Engineer: A glutamate on one loop of the target sits among serines and an asparagine from our nanobody, hydrogen-bonded to the cluster. The target is an mRNA interferase from Sulfurimonas sediminis.

Target: MMYKRGEIILVNLNPQKNNEAGKIRPCVVISSTEVNEILELLTVLPCTTNLLGEGLFRVFLPTREKLEKDCEVMVEQIRGISYKRVLGSLGITSTQELQKIEQGLKALLEL

Starting nanobody: QVQLVESGGGLVQAGGSLRLSCAASGYTSSIAYMGWFRQAPGKEREGVAAMSSSSGNTLYADSVKGRFTISRDKGKNTVYLQMDSLKPEDTATYYCAAYVETPDGDYLAHWGQGTQVTVSS

Folding the sequences together gives this model.
Amino acid sequence: MMYKRGEIILVNLNPQKNNEAGKIRPCVVISSTEVNEILELLTVLPCTTNLLGEGLFRVFLPTREKLEKDCEVMVEQIRGISYKRVLGSLGITSTQELQKIEQGLKALLEL
Amino acid sequence: QVQLVESGGGLVQAGGSLRLSCAASGYTSSIAYMGWFRQAPGKEREGVAAMSSSSGNTLYADSVKGRFTISRDKGKNTVYLQMDSLKPEDTATYYCAAYVETPDGDYLAHWGQGTQVTVSS
Repeated sequence: MMYKRGEIILVNLNPQKNNEAGKIRPCVVISSTEVNEILELLTVLPCTTNLLGEGLFRVFLPTREKLEKDCEVMVEQIRGISYKRVLGSLGITSTQELQKIEQGLKALLEL
Repeated sequence: QVQLVESGGGLVQAGGSLRLSCAASGYTSSIAYMGWFRQAPGKEREGVAAMSSSSGNTLYADSVKGRFTISRDKGKNTVYLQMDSLKPEDTATYYCAAYVETPDGDYLAHWGQGTQVTVSS
């Protein structure tokens, strides 16, 4: 089952390079659900528990479902990942949260 | 520092079962998640399962849902991976990971040395 746009997933970033310790983070899926199924690749925005306050490029996500700590989406840190790096789903963003994320992306990318 | 010791790998026929163990020692109170990854020769290391240390919530990769179960002992320093209905494509080196929260708001992995699982047809 592929992950949906707006889903919050736990992702292992940089798992095998140069004996560096890998990192995991919650990430929000922003790529289209239909495209995700075709490409087997996800475009995501990582989250951090280092709360600095909301802004155009920072969207607050309170705890929910399996998201166990308040965190902030870092819109400027957009990246593509293989779905094999996903450890599972933590929940889903609200419509309002996704709209804030979209506003940040439009500003970041001049759309 | 966190140290991880895996055990329980081996050779099994398709349809069979194995149980992996991972014992954590050292500064284990800082571990936020423990989990399992696997890597077949020539392939990318992929996630299998994870467990939150605080809640016990479990996460599974789609490829193993319904077949694998992550659990832990009552002391919370040992996690297990029960692998049922094994398939040849599950053949891999299985690595335990423990993730420690950093001041930057991410979780840094500490890896075990891995244990081999081979599923024959």

Analyst: That is target Glu68, numbering each chain sequentially rather than by an antibody scheme. All structures and binding outcomes here are computed, not measured. Each step mutates the baseline, the best nanobody so far.

Engineer: In CDR2, Leu59 rests against target Leu10, Gly88 and Leu90. In CDR3, the backbones of Asp104 and Gly105 hydrogen-bond to target Thr48 and Thr49. Before I order L59Y/D104E/G105F, does it hurt binding?

Analyst: Yes, predicted binding suffers badly. No reliable pose emerges, so crowding by the larger side chains is only a guess.

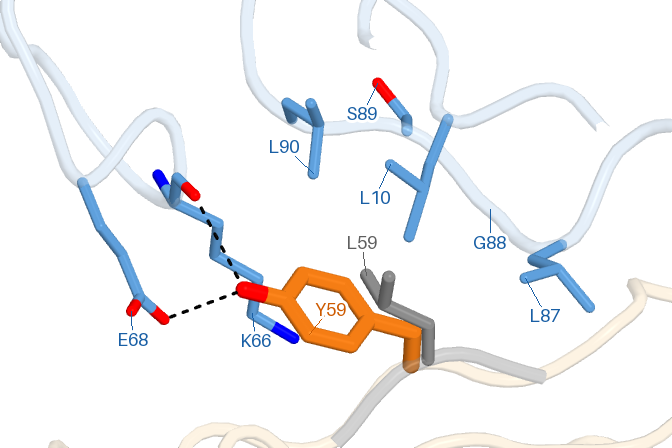
L59Y near target Leu10, Gly88 and Leu90, with the old side chain gray, the new one orange and target residues blue. Only one of the repeated predictions is pictured each time, with dashes for its possible hydrogen bonds; the discussion ignores those that don't recur across predictions.

Engineer: Ser52 bonds to target Glu68, Tyr99 touches target Ile24, and Ala109 pairs backbones with target Gly22. If we introduce S52G/Y99I/A109L, should we expect improvement?

Analyst: No, expect a steep decline, with no trustworthy pose. Leucine may be too bulky where the backbones meet, but no mutation is isolated.

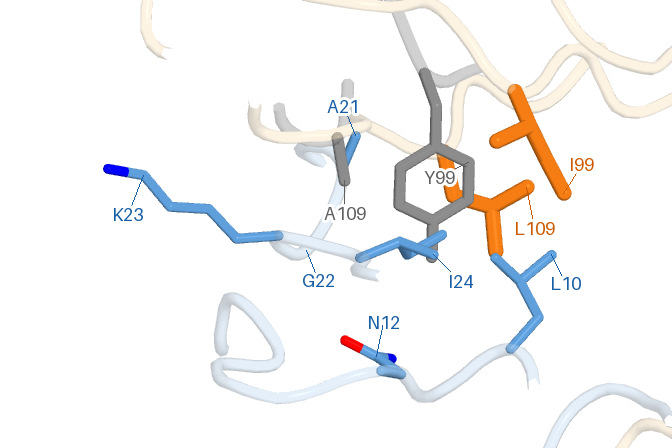
A109L and Y99I near target Gly22, Lys23 and Ile24.

Engineer: Take Ser52 again, with Thr58, whose backbone bonds to target Lys66. Say whether S52H/T58P raises binding.

Analyst: It does in the prediction, and becomes the baseline. His52 lies against target Glu68, which loses its bonds to positions 52 and 54. Pro58 keeps the backbone bond, and neighboring Asn57 and Leu59 now touch target Lys66. Proline may stiffen the loop in a useful shape.

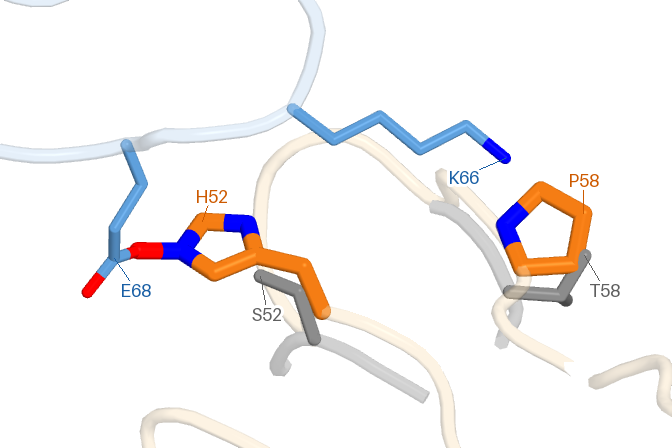
S52H and T58P beside target Lys66 and Glu68.

Engineer: Asn57 touches target Lys66. Tyr99 and Tyr107 both lean on target Ile24, and Tyr107 also pairs backbones with it. Does N57R/Y99I/Y107W hurt?

Analyst: No, it is predicted to help, and we carry it forward. Arg57 forms a salt bridge with target Glu68, and Ile99 stays against target Ile24. Trp107 keeps the backbone pairing while also covering target Leu10 and Pro26, and the framework gains hydrogen bonds. Charge pairing and broader nonpolar cover could both contribute. Evidently Y99I is tolerable in this company.

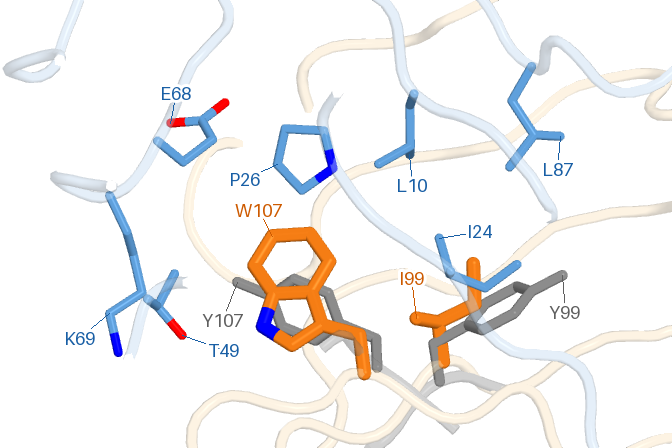
Y107W and Y99I near target Leu10, Ile24 and Pro26.

Engineer: Pro58 bonds to target Lys66, and Leu59 contacts target Leu10, Lys66 and Leu90. Asp104 grazes target Thr48 and Asn50, while Ala109 lies on target Gly22 and Ile24. Should P58V/L59Y/D104S/A109G improve things?

Analyst: No, expect a large drop, and the model cannot place the nanobody with confidence. Removing proline and adding glycine might loosen both loops.

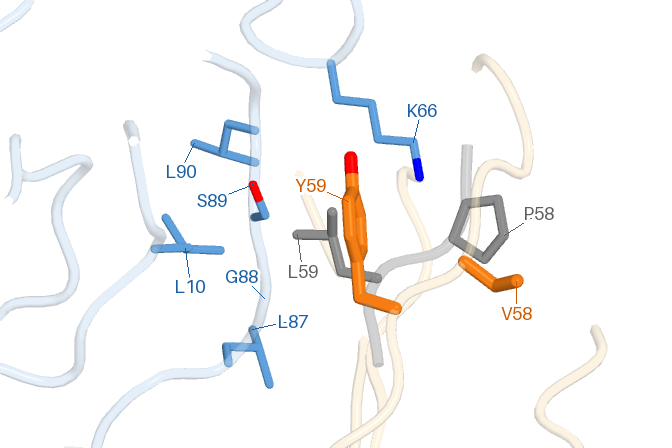
L59Y and P58V near target Leu10, Lys66 and Leu90.

Engineer: Tyr33 in CDR1 touches target Leu10, Pro58 has its backbone bond, and Asp106 forms a salt bridge with target Arg25. Say whether Y33F/P58L/D106W raises binding.

Analyst: It doesn't; predicted binding falls sharply, leaving no dependable pose. Tryptophan cannot balance the arginine's charge, which is one plausible cost.

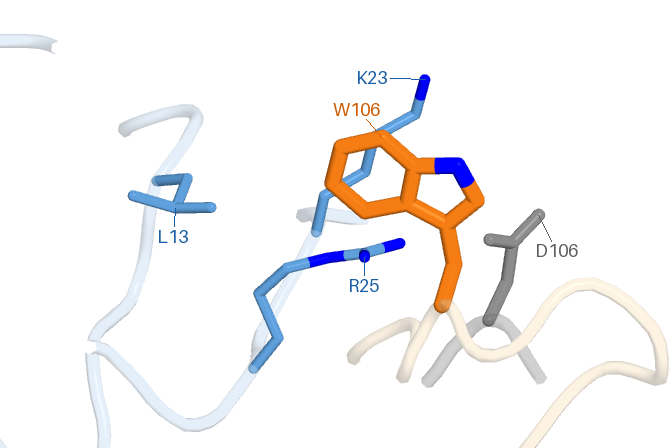
D106W beside target Lys23 and Arg25.

Engineer: Ala50 touches target Leu87, His52 lies on target Glu68, and Trp107 covers target Leu10, Ile24 and Pro26. Before I order A50T/H52D/W107F, is it harmful?

Analyst: Yes, severely, by the prediction, and the pose is uncertain. Aspartate could repel the target glutamate, and phenylalanine offers less surface than tryptophan.

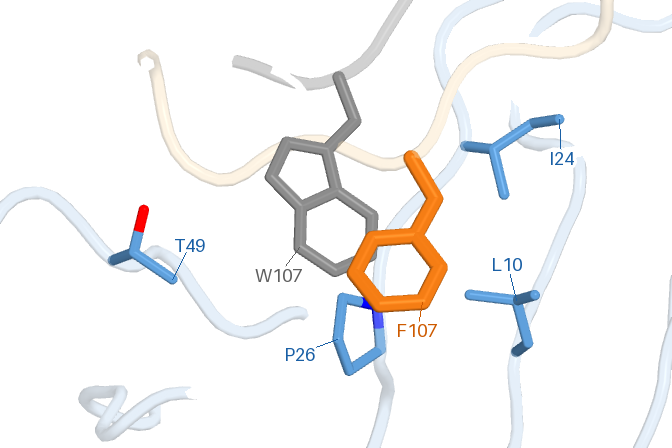
W107F near target Leu10, Ile24 and Pro26.

Engineer: Arg57 pairs with target Glu68, while Gly105 and Ala109 make backbone bonds to target Thr49 and Gly22. Should we expect more from R57N/G105S/A109E?

Analyst: No, expect much less, with no convincing pose. The mutations remove a salt bridge and enlarge residues where the chains run close, and either could matter.

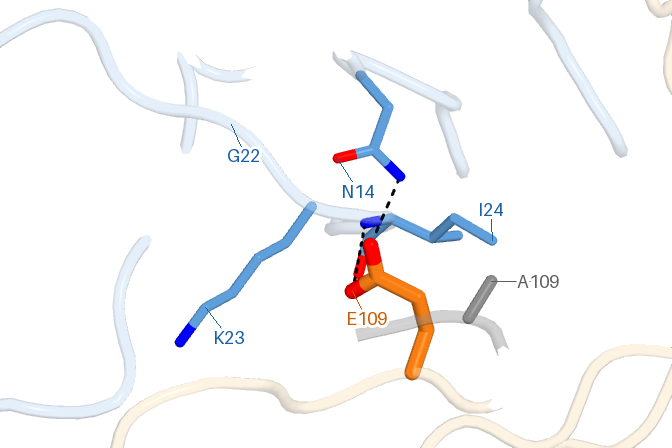
A109E near target Gly22, Lys23 and Ile24.

Engineer: Ala32 and Ser53 have no stable contact, and Ser55 bonds to target Glu68. Glu101 bonds to target Thr49 and forms a salt bridge with target Lys69. Say whether A32D/S53L/S55T/E101W raises binding.

Analyst: It does in the model, giving a new baseline. Asp32 takes over the salt bridge, while Trp101 lies along that lysine and still bonds to target Thr49. Thr55 preserves its hydrogen bond, and Leu53 makes no lasting contact. The lysine may benefit from having both an acid for its charge and a ring for its hydrocarbon stem.

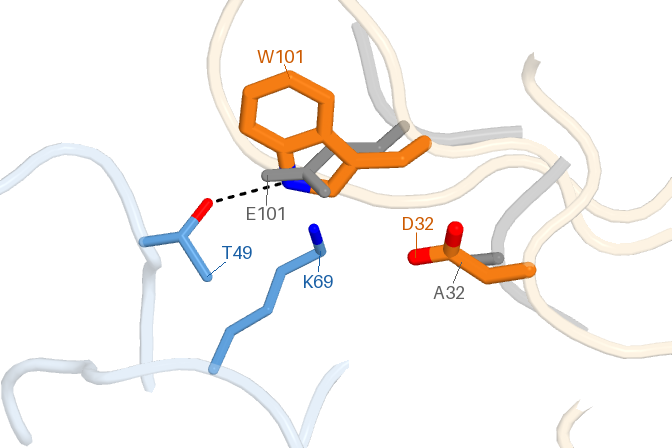
E101W and A32D beside target Thr49 and Lys69.

Engineer: Leu59 sits among target Leu10, Lys66 and Leu90, and Gly105 pairs backbones with target Thr49. Does L59N/G105V hurt?

Analyst: Yes, predicted binding suffers greatly. Asn59 only brushes its surroundings, and Val105 loses the backbone bonds, merely grazing target Arg25. A polar amide probably suits the leucine patch poorly, and valine may not fit glycine's place in the loop.

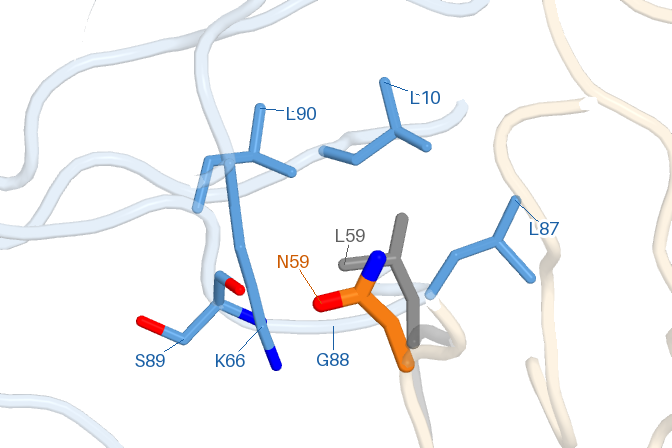
L59N near target Leu10, Lys66 and Leu90.

Engineer: Take that same Leu59, plus Trp101, which bonds to target Thr49 and lies along target Lys69. If we introduce L59V/W101Y, should the binder improve?

Analyst: No, expect a decline. Val59 touches target Leu87 and Gly88 instead of leucine's partners, suggesting it is too short to reach them. Tyr101 contacts both target Thr49 and Lys69 but lacks the hydrogen bond, so the blame may be shared.

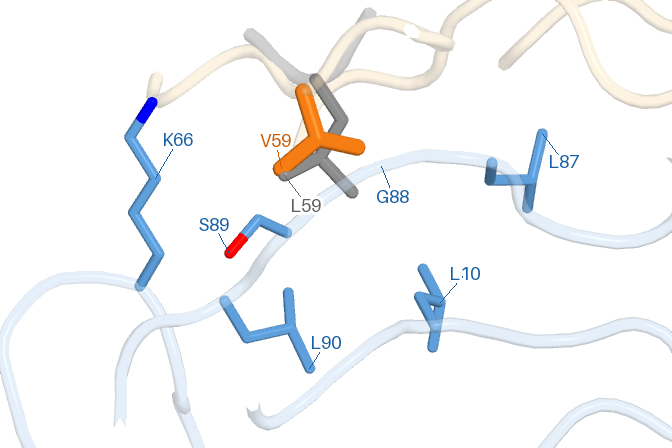
L59V near target Leu10, Leu87, Gly88 and Leu90.

Engineer: Met34, Gly56 and Pro103, one in each CDR, have no consistent target contact. Say whether M34I/G56D/P103A raises binding.

Analyst: It does, as computed, and this becomes the baseline. The backbones of Ala103 and Asp104 now bond to target Asn50. Replacing proline may let the loop settle there. Ile34 and Asp56 still make no regular contact, so the contacts cannot explain any part they play.

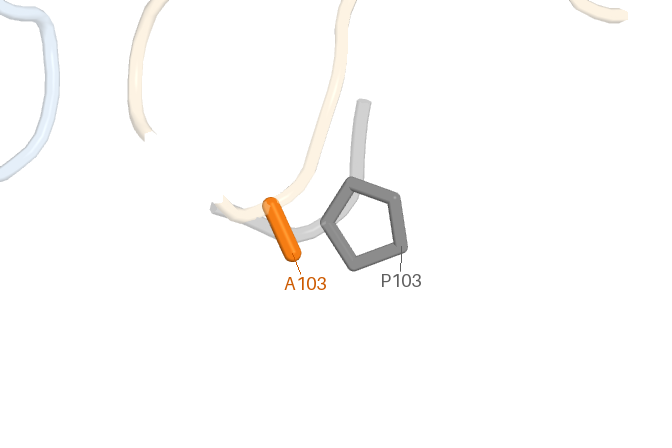
P103A, with no target residue close enough to be drawn.

Engineer: Asp32 pairs with target Lys69, Thr55 bonds to target Glu68, and Asp106 pairs with target Arg25. Before I order D32S/T55V/D106N, does it hurt?

Analyst: Yes, the predicted loss is large, with no reliable pose. The sizes change little, so I suspect the missing charges and threonine hydroxyl.

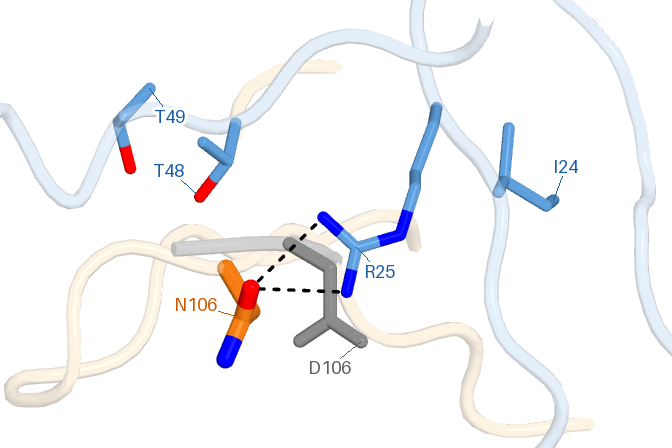
D106N near target Arg25, Thr48 and Thr49.

Engineer: Arg57 now bonds to the backbone of target Glu65 as well as pairing with target Glu68. Pro58 holds target Lys66, and Ala109 lies on target Gly22 and Ile24. Should R57L/P58S/A109Q bring improvement?

Analyst: No, expect far weaker binding and an unresolved pose. Leucine can make neither of arginine's polar interactions, and glutamine may crowd the backbone pairing.

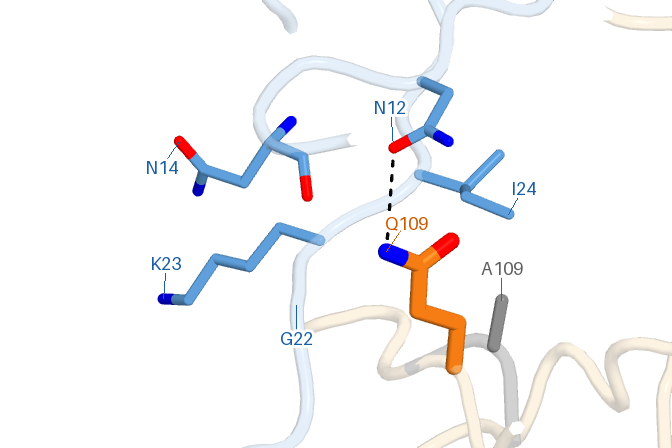
A109Q near target Gly22, Lys23 and Ile24.

Engineer: Arg57 and Leu59 have those same partners, and Asp104 bonds to target Asn50. Trp107 spans target Ile24, Pro26, Thr49 and Lys69. Say whether R57G/L59D/D104W/W107F raises binding.

Analyst: It doesn't; the prediction drops heavily and gives no credible pose. A charge against the leucine patch could be costly, but too much changes to single it out.

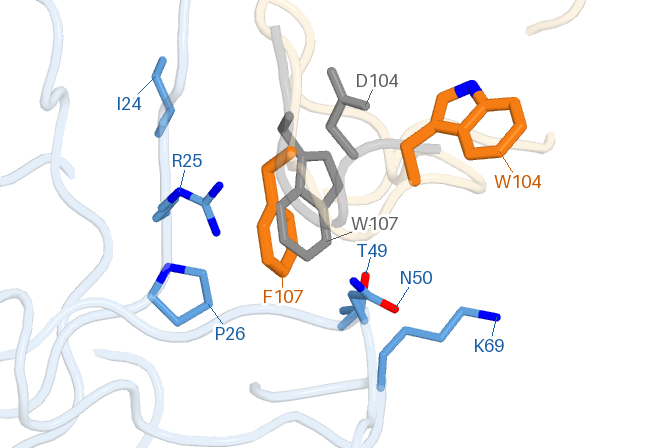
W107F and D104W near target Ile24, Pro26, Thr49 and Asn50.

Engineer: Arg57, Pro58 and Leu59 together hold target Glu65, Lys66, Glu68 and the leucine patch. Would R57A/P58L/L59V hurt?

Analyst: Yes, modelled binding suffers badly, and the placement is uncertain. This stretch of CDR2 probably loses charge, stiffness and reach at once.

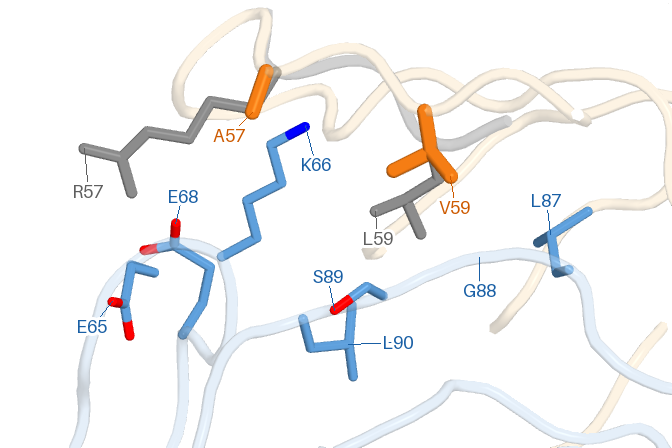
L59V and R57A near target Glu65, Lys66, Glu68 and Leu90.

Engineer: Trp101 and Trp107 both touch target Thr49 and Lys69, and Gly105 pairs backbones with that threonine. Should we expect improvement from W101Y/G105L/W107Y?

Analyst: No, expect a decline. Tyr101 keeps a hydrogen bond to target Thr49. Tyr107 holds target Ile24 and touches target Leu10, but gives up tryptophan's other partners. Leu105 loses its backbone bonds, and those to target Asn50 also vanish. Leucine may displace the loop tip, while the smaller rings cover less.

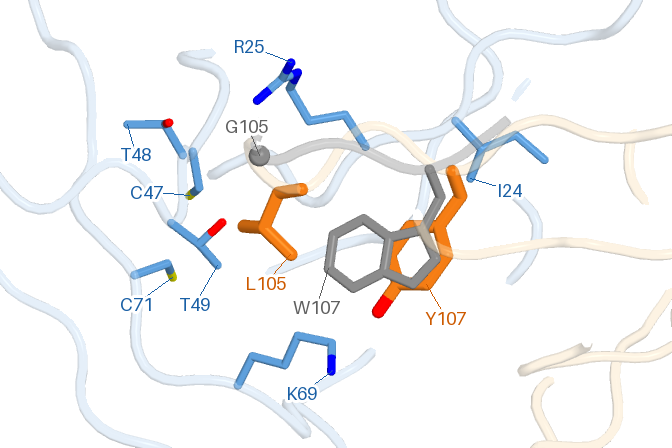
W107Y and G105L near target Ile24, Arg25, Thr49 and Lys69.

Engineer: Thr55 bonds to target Glu68, and Leu59 covers the leucine patch. Ala103 and Gly105 make backbone bonds to target Asn50 and Thr49. Say whether T55I/L59G/A103V/G105E raises binding.

Analyst: It doesn't; predicted binding is far lower, with no dependable pose. The lost hydroxyl, the uncovered patch and a crowded loop tip are all possible causes.

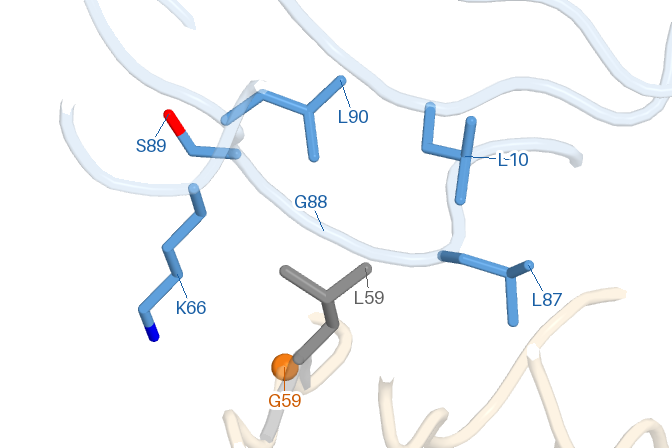
L59G laid onto the earlier design's pose, near target Leu10, Lys66 and Leu90.

Engineer: Which design comes out best?

Analyst: The baseline that combines S52H/T58P, N57R/Y99I/Y107W, A32D/S53L/S55T/E101W and M34I/G56D/P103A. It is predicted to bind far better than the start, with a confidently modelled interface.

Final nanobody: QVQLVESGGGLVQAGGSLRLSCAASGYTSSIDYIGWFRQAPGKEREGVAAMHLSTDRPLYADSVKGRFTISRDKGKNTVYLQMDSLKPEDTATYYCAAIVWTADGDWLAHWGQGTQVTVSS

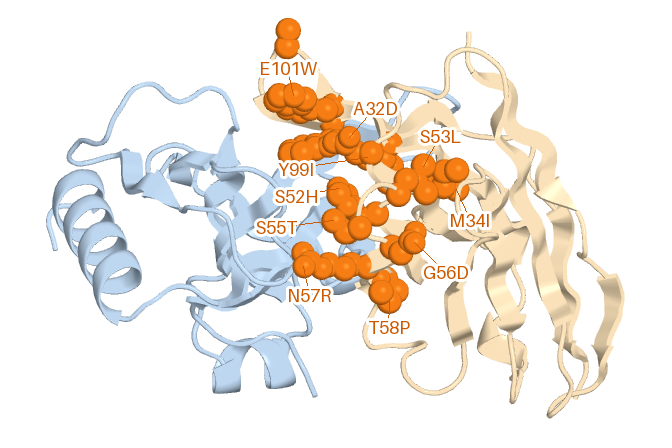
The whole final complex, with the target pale blue, the nanobody pale orange and side chains that differ from the start as orange spheres.

Engineer: So what does this target want from a binder?

Analyst: The mutations come in groups, so individual preferences are inferences. The predictions favor complementary charges: Arg57 for target Glu68, Asp32 for target Lys69 and Asp106 for target Arg25. His52 and a hydroxyl at 55 complete the glutamate's surroundings, with Pro58 holding target Lys66.

They also favor well-fitted nonpolar cover: Leu59 on target Leu10 and Leu90, Ile99 on target Ile24, and tryptophans at 101 and 107 against target Thr49 and Lys69, the latter ring extending over target Ile24 and Pro26. The unchanged framework adds Phe37 against target Leu87 and Gly47 pairing backbones with target Lys84.

Where CDR3 bonds through its backbone, small residues are favored: Ala103 at target Asn50, Gly105 at target Thr49 and Ala109 at target Gly22. Every variant replacing Leu59, Gly105 or Ala109 fares worse in the predictions. They argue against those swaps, against shrinking the tryptophans, and against removing a charge without supplying another partner for the target residue.